User: The target is a bacterial hydrogenase maturation protease.

Target sequence: MTLALKTLVVGLGNPILTDDGVGIHVVRALAVRCRRDDVTFAEASLGGLRLLDLIAGYERVVLVDAIQTRDGKPGDVHRLHPNDLRASLHSGSTHDLSLPGALALGRGMGMKLPDDEAITIIAIEVEDVLTFGEDCTPAVAAAIPRAVEAVLAELGMGRA

Starting binder: MTLEERIEREALELFSEDELRRMSPERAESIRDAARRFARLMLNGEIEEITIRFGGKTGVYRPR

The predicted pose of the binder on its target:
């Protein structure tokens, strides 16, 4: 690609809390399949302002994370941007700072952060984030290949 | 020991000596984060026990 964007793909979550580790599993699967100079893969359990330090300086960011919604079916994969989030299940920010709030604060402080349109969240609907365990539940584990393909599509590497 | 510290200690017992020796700072933080999260939920009365499904083992931890 002649216009390669400096891209970060981050698997977010806790890999020892069952489905809360799904984003990390996706990134690990991606890192085996994708070797591009313009794409960096990372794993993080960070939220709020600490996540901003990780993403600062990238032109495109893909976050892969677990989500629980009222009507969500475990294993569903959503493509979202920061403004689609009202509350983050994985935001550990003090005072309930959400990802959109953290981005607004970081930009106000002069951090070089990607625009909201350059930040994509591949969110996987989950059902168990409260069991000590390294493996996802069956429905969520089955979603990992679909989430991998969703990330690859974001990188321009989708199904040929 | 605080509730968080007791949960963290119990979680660390899920790992072998080799795993503990090679444990990255990131994995150690994952354990502390999990313990913190569970302690908060228990103190709020939202859960009473922690389910374990680790390395083929299934069990329940109930701090006292």
């Amino acid at each position: 690609m002649t216009l390669a964007l400096k891209t970060l793909v981050v698997g977010l979550g806790n890999p020892i809390l069952t489905d809360d580790g799904v984003g990390i599993h996706v990134v690990r699967a991606l890192a085996v399949r994708c070797r591009r100079d313009d794409v960096t893969f990372a794993e993080a359990s960070l939220g709020g302002l600490r996540l901003l330090d990780l993403i600062a300086g990238y032109e495109r960011v893909v976050l892969v994370d677990a989500i629980q919604t009222r009507d969500g079916k475990p294993g569903d994969v959503h493509r979202l941007h920061p403004n689609d989030l009202r509350a983050s299940l994985h935001s550990g920010s003090t005072h309930d700072l959400s990802l959109p709030g953290a981005l607004a604060l970081g930009r106000g402080m002069g951090m070089k952060l990607p625009d909201d349109e350059a930040i994509t969240i591949i969110a996987i609907e989950v059902e168990d984030v409260l069991t000590f365990g390294e493996d996802c539940t069956p429905a969520v584990a089955a979603a990992i290949p679909r989430a991998v393909e969703a990330v690859l599509a974001e990188l321009g590497m989708g199904r040929a | 020991m605080t509730l968080e510290e007791r949960i963290e200690r119990e979680a660390l017992e899920l790992f072998s000596e080799d795993e503990l020796r090679r444990m990255s700072p990131e994995r150690a933080e994952s354990i502390r984060d999990a313990a913190r999260r569970f302690a908060r939920l228990m103190l709020n009365g939202e859960i009473e026990e922690i389910t374990i499904r680790f390395g083929g083992k299934t069990g329940v931890y109930r701090p006292r």

Expert: All structures and binding outcomes here are predictions, with no measured affinities behind them.

User: What happens if the binder changes R to N at position 27, D to T at 33 and L to V at 41?

Expert: Binder R27 forms a salt bridge with target E134, D33 hydrogen-bonds to target N14, and L41 rests against target L130. Predicted affinity falls sharply. The mutant has no reliable placement, so contacts cannot explain why.

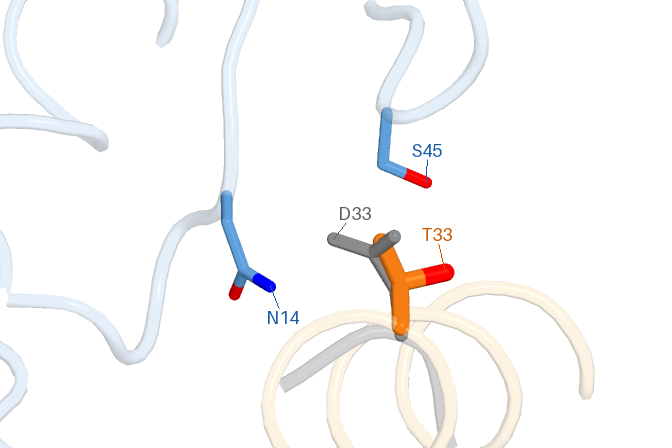
D to T at position 33, with the old side chain gray, the new one orange, and target N14 and S45 blue. Here and below, any dashes link polar atoms that lie close in one sampled model; the description keeps to bonds found in a majority of the models.

User: What about D to P at position 33, A to M at 34 and I to A at 47?

Expert: Beside D33 and its bond to target N14, binder A34 sits against target L17 and F132; loop residue I47 grazes target L130. The modelled interaction gets much weaker, with no dependable pose. Proline may disrupt the third helix, and methionine may crowd the interface.

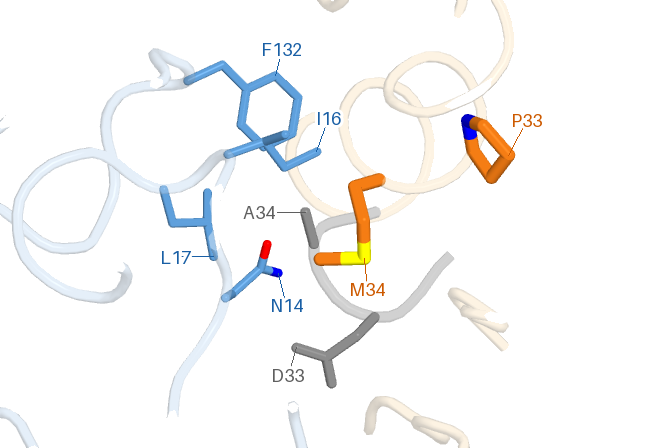
A to M at position 34 and D to P at 33, with target N14, L17 and F132.

User: And S to W at position 30, I to W at 31 and I to L at 50?

Expert: Binder S30 and I31 touch target I16, S30 makes a backbone hydrogen bond to target N14, and I50 meets target F132. This is a far poorer predicted binder. Its placement is uncertain; two tryptophans may be too bulky.

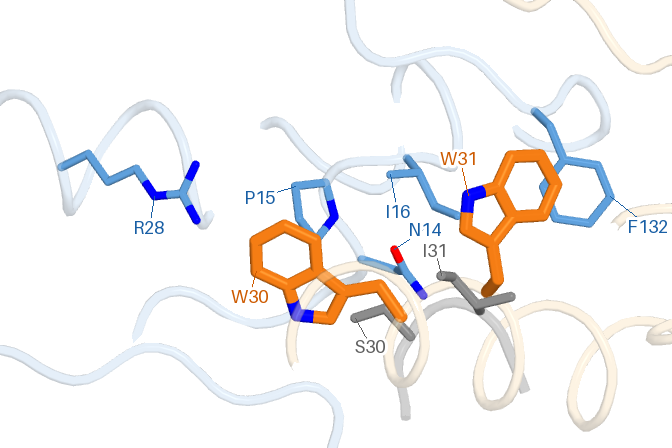
S to W at position 30 and I to W at 31, with target N14, P15 and I16.

User: How about F to V at position 15, R to K at 37 and T to A at 51?

Expert: Binder F15 has no lasting contact, R37 touches target L17 and pairs with D20, and T51 touches target T131 while bonding backbone to backbone with F132. Predicted affinity drops steeply. A51 preserves its contacts, but K37 loses the salt bridge, and binder D33 and L41 lose contacts too. Lysine may be too short to reach target D20.

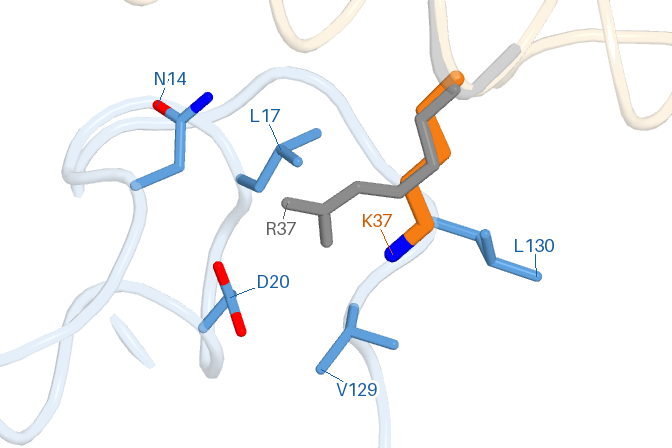
R to K at position 37, with target L17 and D20.

User: What of S to H at position 30, F to L at 38 and R to K at 53?

Expert: Binder S30 meets target N14 and I16, F38 touches target L17, L130 and F132, and R53 bonds to the target's F132 backbone. Predicted affinity rises, and this replaces the start as the working design. H30 keeps the backbone bond and lies against target N14 and P15, L38 retains target L130 and F132, and K53 adds target T131. The new packing may outweigh contacts lost at binder positions 33, 37, 38 and 41, though no single change can take credit.

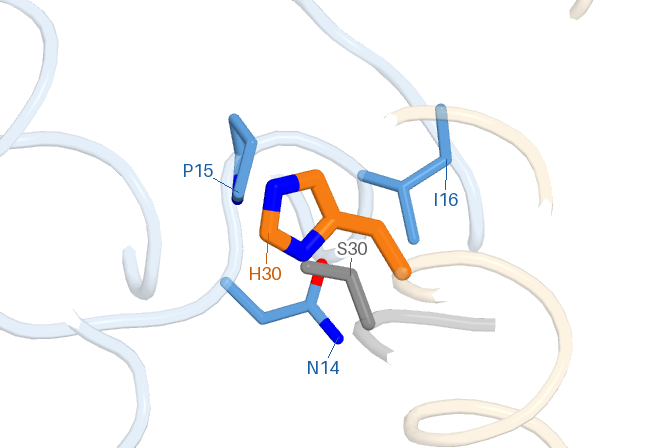
S to H at position 30, with target N14, P15 and I16.

User: From there, what about R to Q at position 27, A to I at 34 and L to Y at 41?

Expert: Binder R27 pairs with target E134, A34 meets target L17 and F132, and L41 brushes target L130. The modelled interaction weakens greatly, leaving no trustworthy pose. Lost charge or crowding could be responsible.

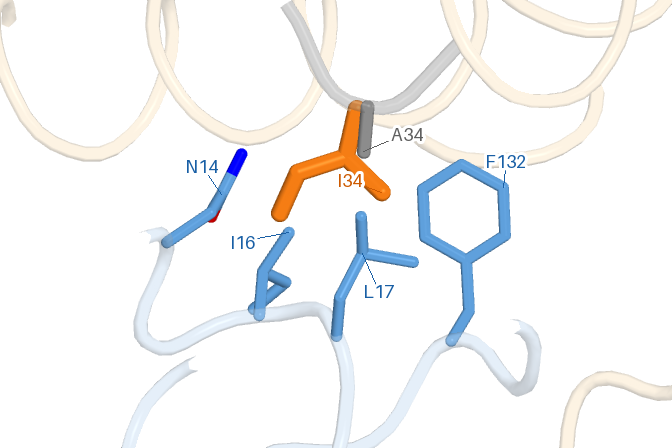
A to I at position 34, overlaid on the working design's pose, with target L17 and F132.

User: And T to K at position 51, F to L at 54 and R to Y at 62?

Expert: Binder T51 contacts target T131 and F132, F54 touches target F132 and G133, and R62 has no steady partner. Predicted affinity holds about level, so the working design stays. K51 keeps the same contacts, L54 adds target I16 and E134, and Y62 remains unengaged. Extra contacts need not improve a prediction.

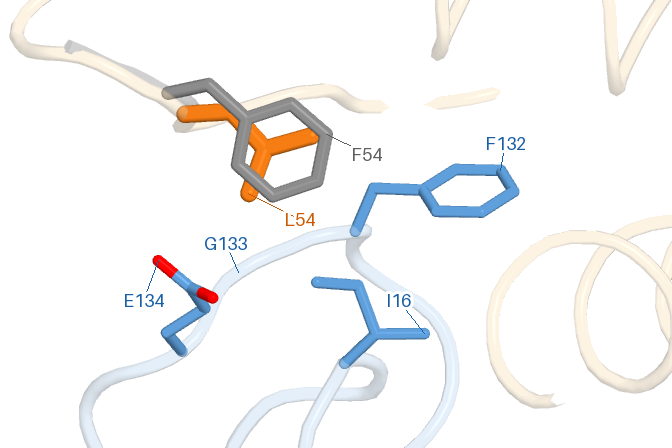
F to L at position 54, with target I16, F132, G133 and E134.

User: What about A to V at position 11, I to W at 50 and K to L at 53?

Expert: All three original residues contact target F132, and K53 also touches target T131. Predicted binding is much weaker. No convincing pose emerges; larger side chains may fill the space target F132 needs.

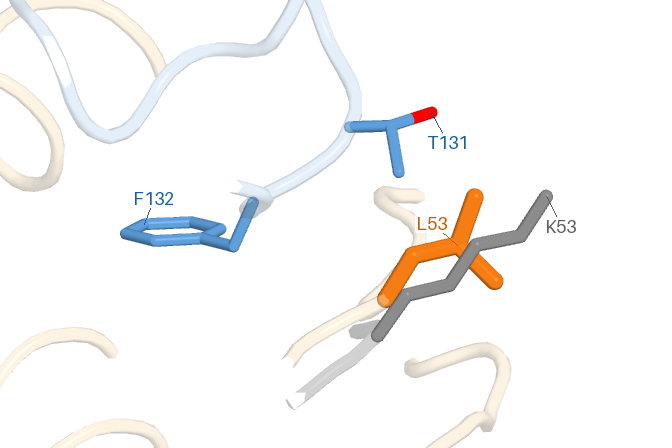
K to L at position 53, with target T131 and F132.

User: How about R to N at position 22, R to K at 27 and F to L at 54?

Expert: Binder R22 lacks a steady contact, R27 pairs with target E134, and F54 meets target F132 and G133. The modelled interaction gets much stronger, making this the working design. N22 stays unengaged, K27 keeps the salt bridge, and L54 rests on target F132. These contacts do not explain the gain, and L54 also appears in the earlier neutral mutant.

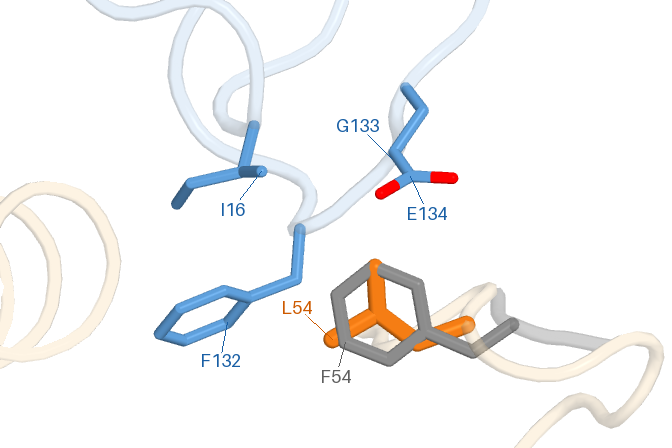
F to L at position 54, with target F132 and G133.

User: And F to Y at position 15, T to R at 51 and K to R at 57?

Expert: Binder F15 grazes target E134, T51 contacts target T131 and F132, and K57 has no stable partner. Predicted affinity is essentially unchanged, and the changes are not kept. Y15 hydrogen-bonds to target E134, while R51 adds bonds to target T131 and, through a salt bridge, D128. The cost of shedding water may offset these polar gains.

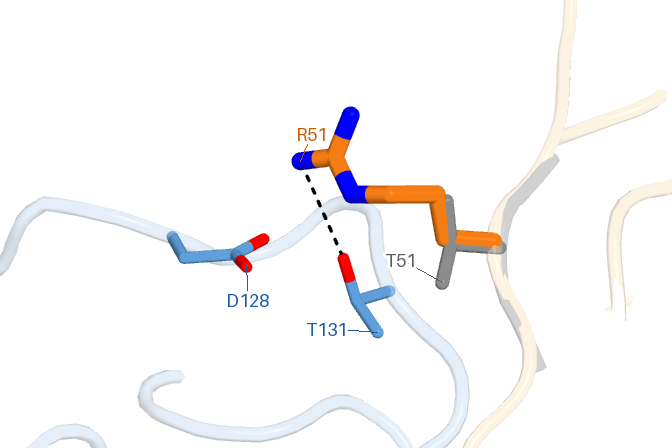
T to R at position 51, with target D128 and T131.

User: What of A to L at position 11, K to I at 27 and I to Y at 31?

Expert: The old residues contact target F132, E134 and I16, respectively. Predicted affinity falls a long way. I27 trades the salt bridge for target I16, and Y31 reaches target F132, which loosens from binder I7 and L11. Lost charge and disturbed packing may both matter.

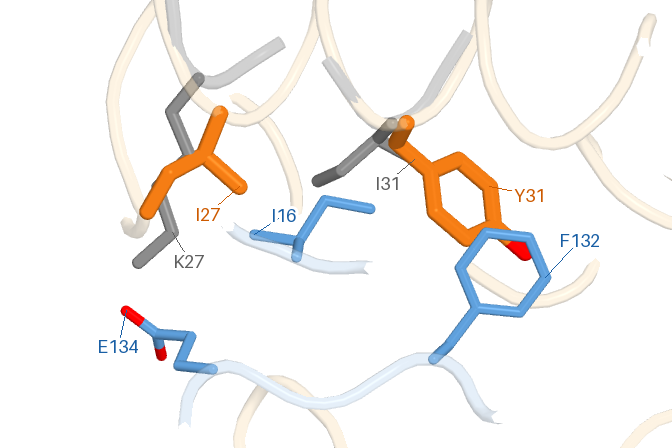
I to Y at position 31 and K to I at 27, with target I16, F132 and E134.

User: What about A to F at position 11, I to F at 31 and R to H at 37?

Expert: Binder A11 touches target F132, I31 touches target I16, and R37 pairs with target D20. The result is a much poorer predicted binder. Both new phenylalanines meet target F132, but binder I7 loses it, and H37 only skims target L17. The missing salt bridge plausibly contributes.

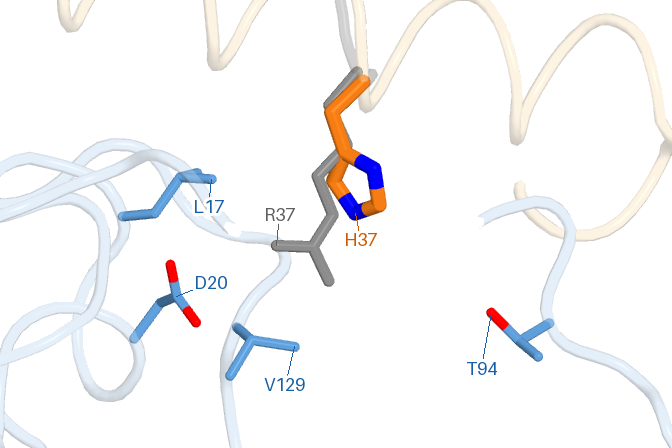
R to H at position 37, with target L17 and D20.

User: And I to W at position 50, T to R at 51 and K to Y at 53?

Expert: These binder strand residues line target T131 and F132. The modelled interaction becomes far weaker, without a settled pose. Since R51 is tolerated in another mutant, the aromatics are likelier causes.

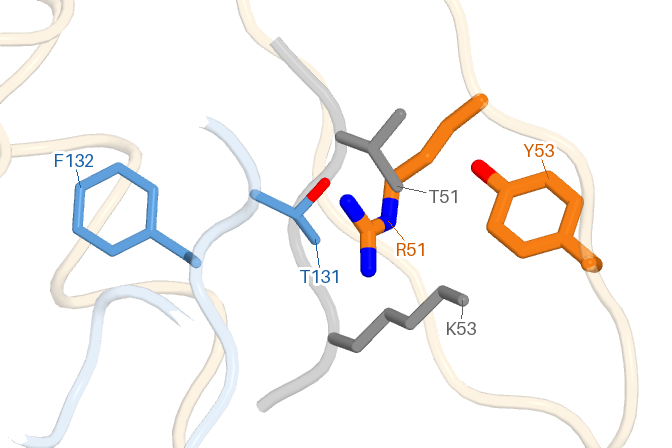
T to R at position 51 and K to Y at 53, overlaid on the working design's pose, with target T131 and F132.

User: How about D to N at position 33, R to Y at 37 and K to I at 53?

Expert: Binder D33 brushes target N14 and S45, R37 pairs with target D20, and K53 contacts target T131 and F132. Predicted affinity drops heavily. N33 and I53 preserve their contacts, while Y37 lies against target L17 and T94, probably a poor substitute for charge pairing.

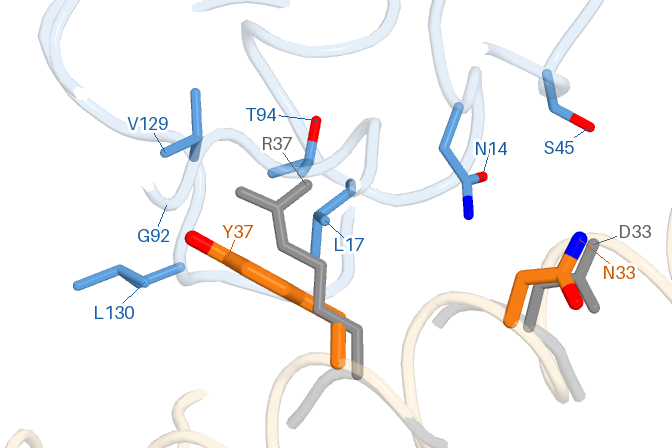
R to Y at position 37 and D to N at 33, with target N14, L17 and T94.

User: What of A to I at position 11, R to Y at 37 and L to N at 54?

Expert: Binder A11 and L54 touch target F132, and R37 pairs with target D20. Predicted binding weakens sharply. I11 still meets target F132, Y37 touches target G92, and N54 merely grazes target E134. Losing both the salt bridge and leucine's hydrophobic contact likely hurts.

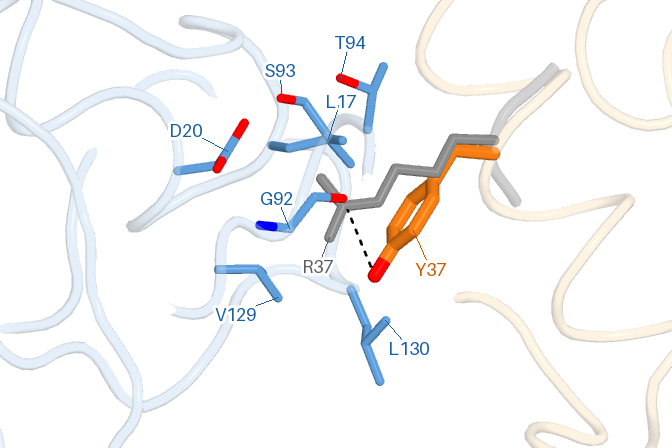
R to Y at position 37, with target D20 and G92.

User: And F to L at position 15, A to L at 35 and L to M at 38?

Expert: Binder F15 skims target E134, A35 skims target F132, and L38 contacts target L130 and F132. This mutant is a far poorer predicted binder. L15 has no steady contact, M38 adds target L17, and L35 presses on target F132, perhaps displacing it from binder I7 and A11, which both lose contact.

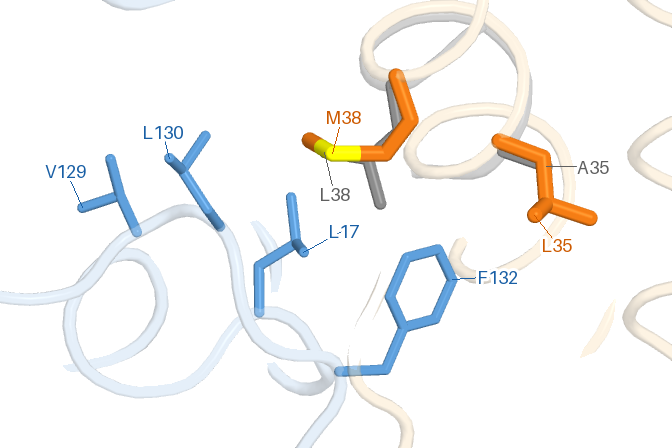
L to M at position 38 and A to L at 35, with target L17, L130 and F132.

User: Which design is best overall, and what does this target want?

Expert: The working design carrying N22, K27, H30, L38, K53 and L54 is best, with predicted affinity far above the start.

Its sequence: MTLEERIEREALELFSEDELRNMSPEKAEHIRDAARRLARLMLNGEIEEITIKLGGKTGVYRPR

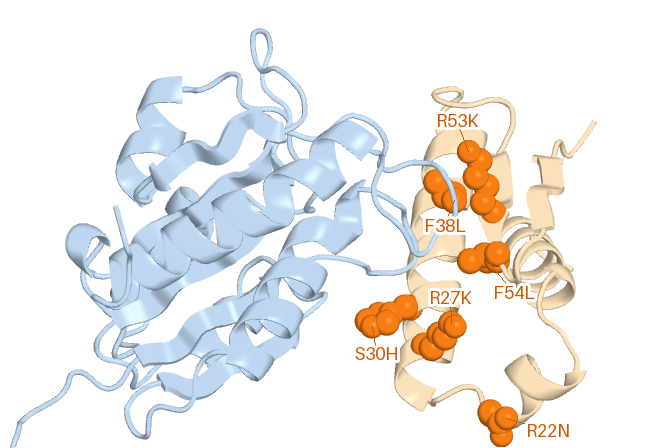
The final complex, with the target pale blue, the binder pale orange and changed side chains as orange spheres.

The predictions favor a hydrophobic pocket around target F132, built from binder I7, A11, A34, L38, I50, I52 and L54. Binder positions 51 and 53 hold that residue through backbone hydrogen bonds and allow some side-chain variety. H30 and I31 cover target N14 to I16, while positive side chains, K27 and R37, pair with target E134 and D20.

They disfavor replacing binder R37, removing the charge at 27, enlarging the alanines at 11, 34 or 35, and putting aromatics at 31 or 50. Because every mutant combines changes, these preferences remain inferences.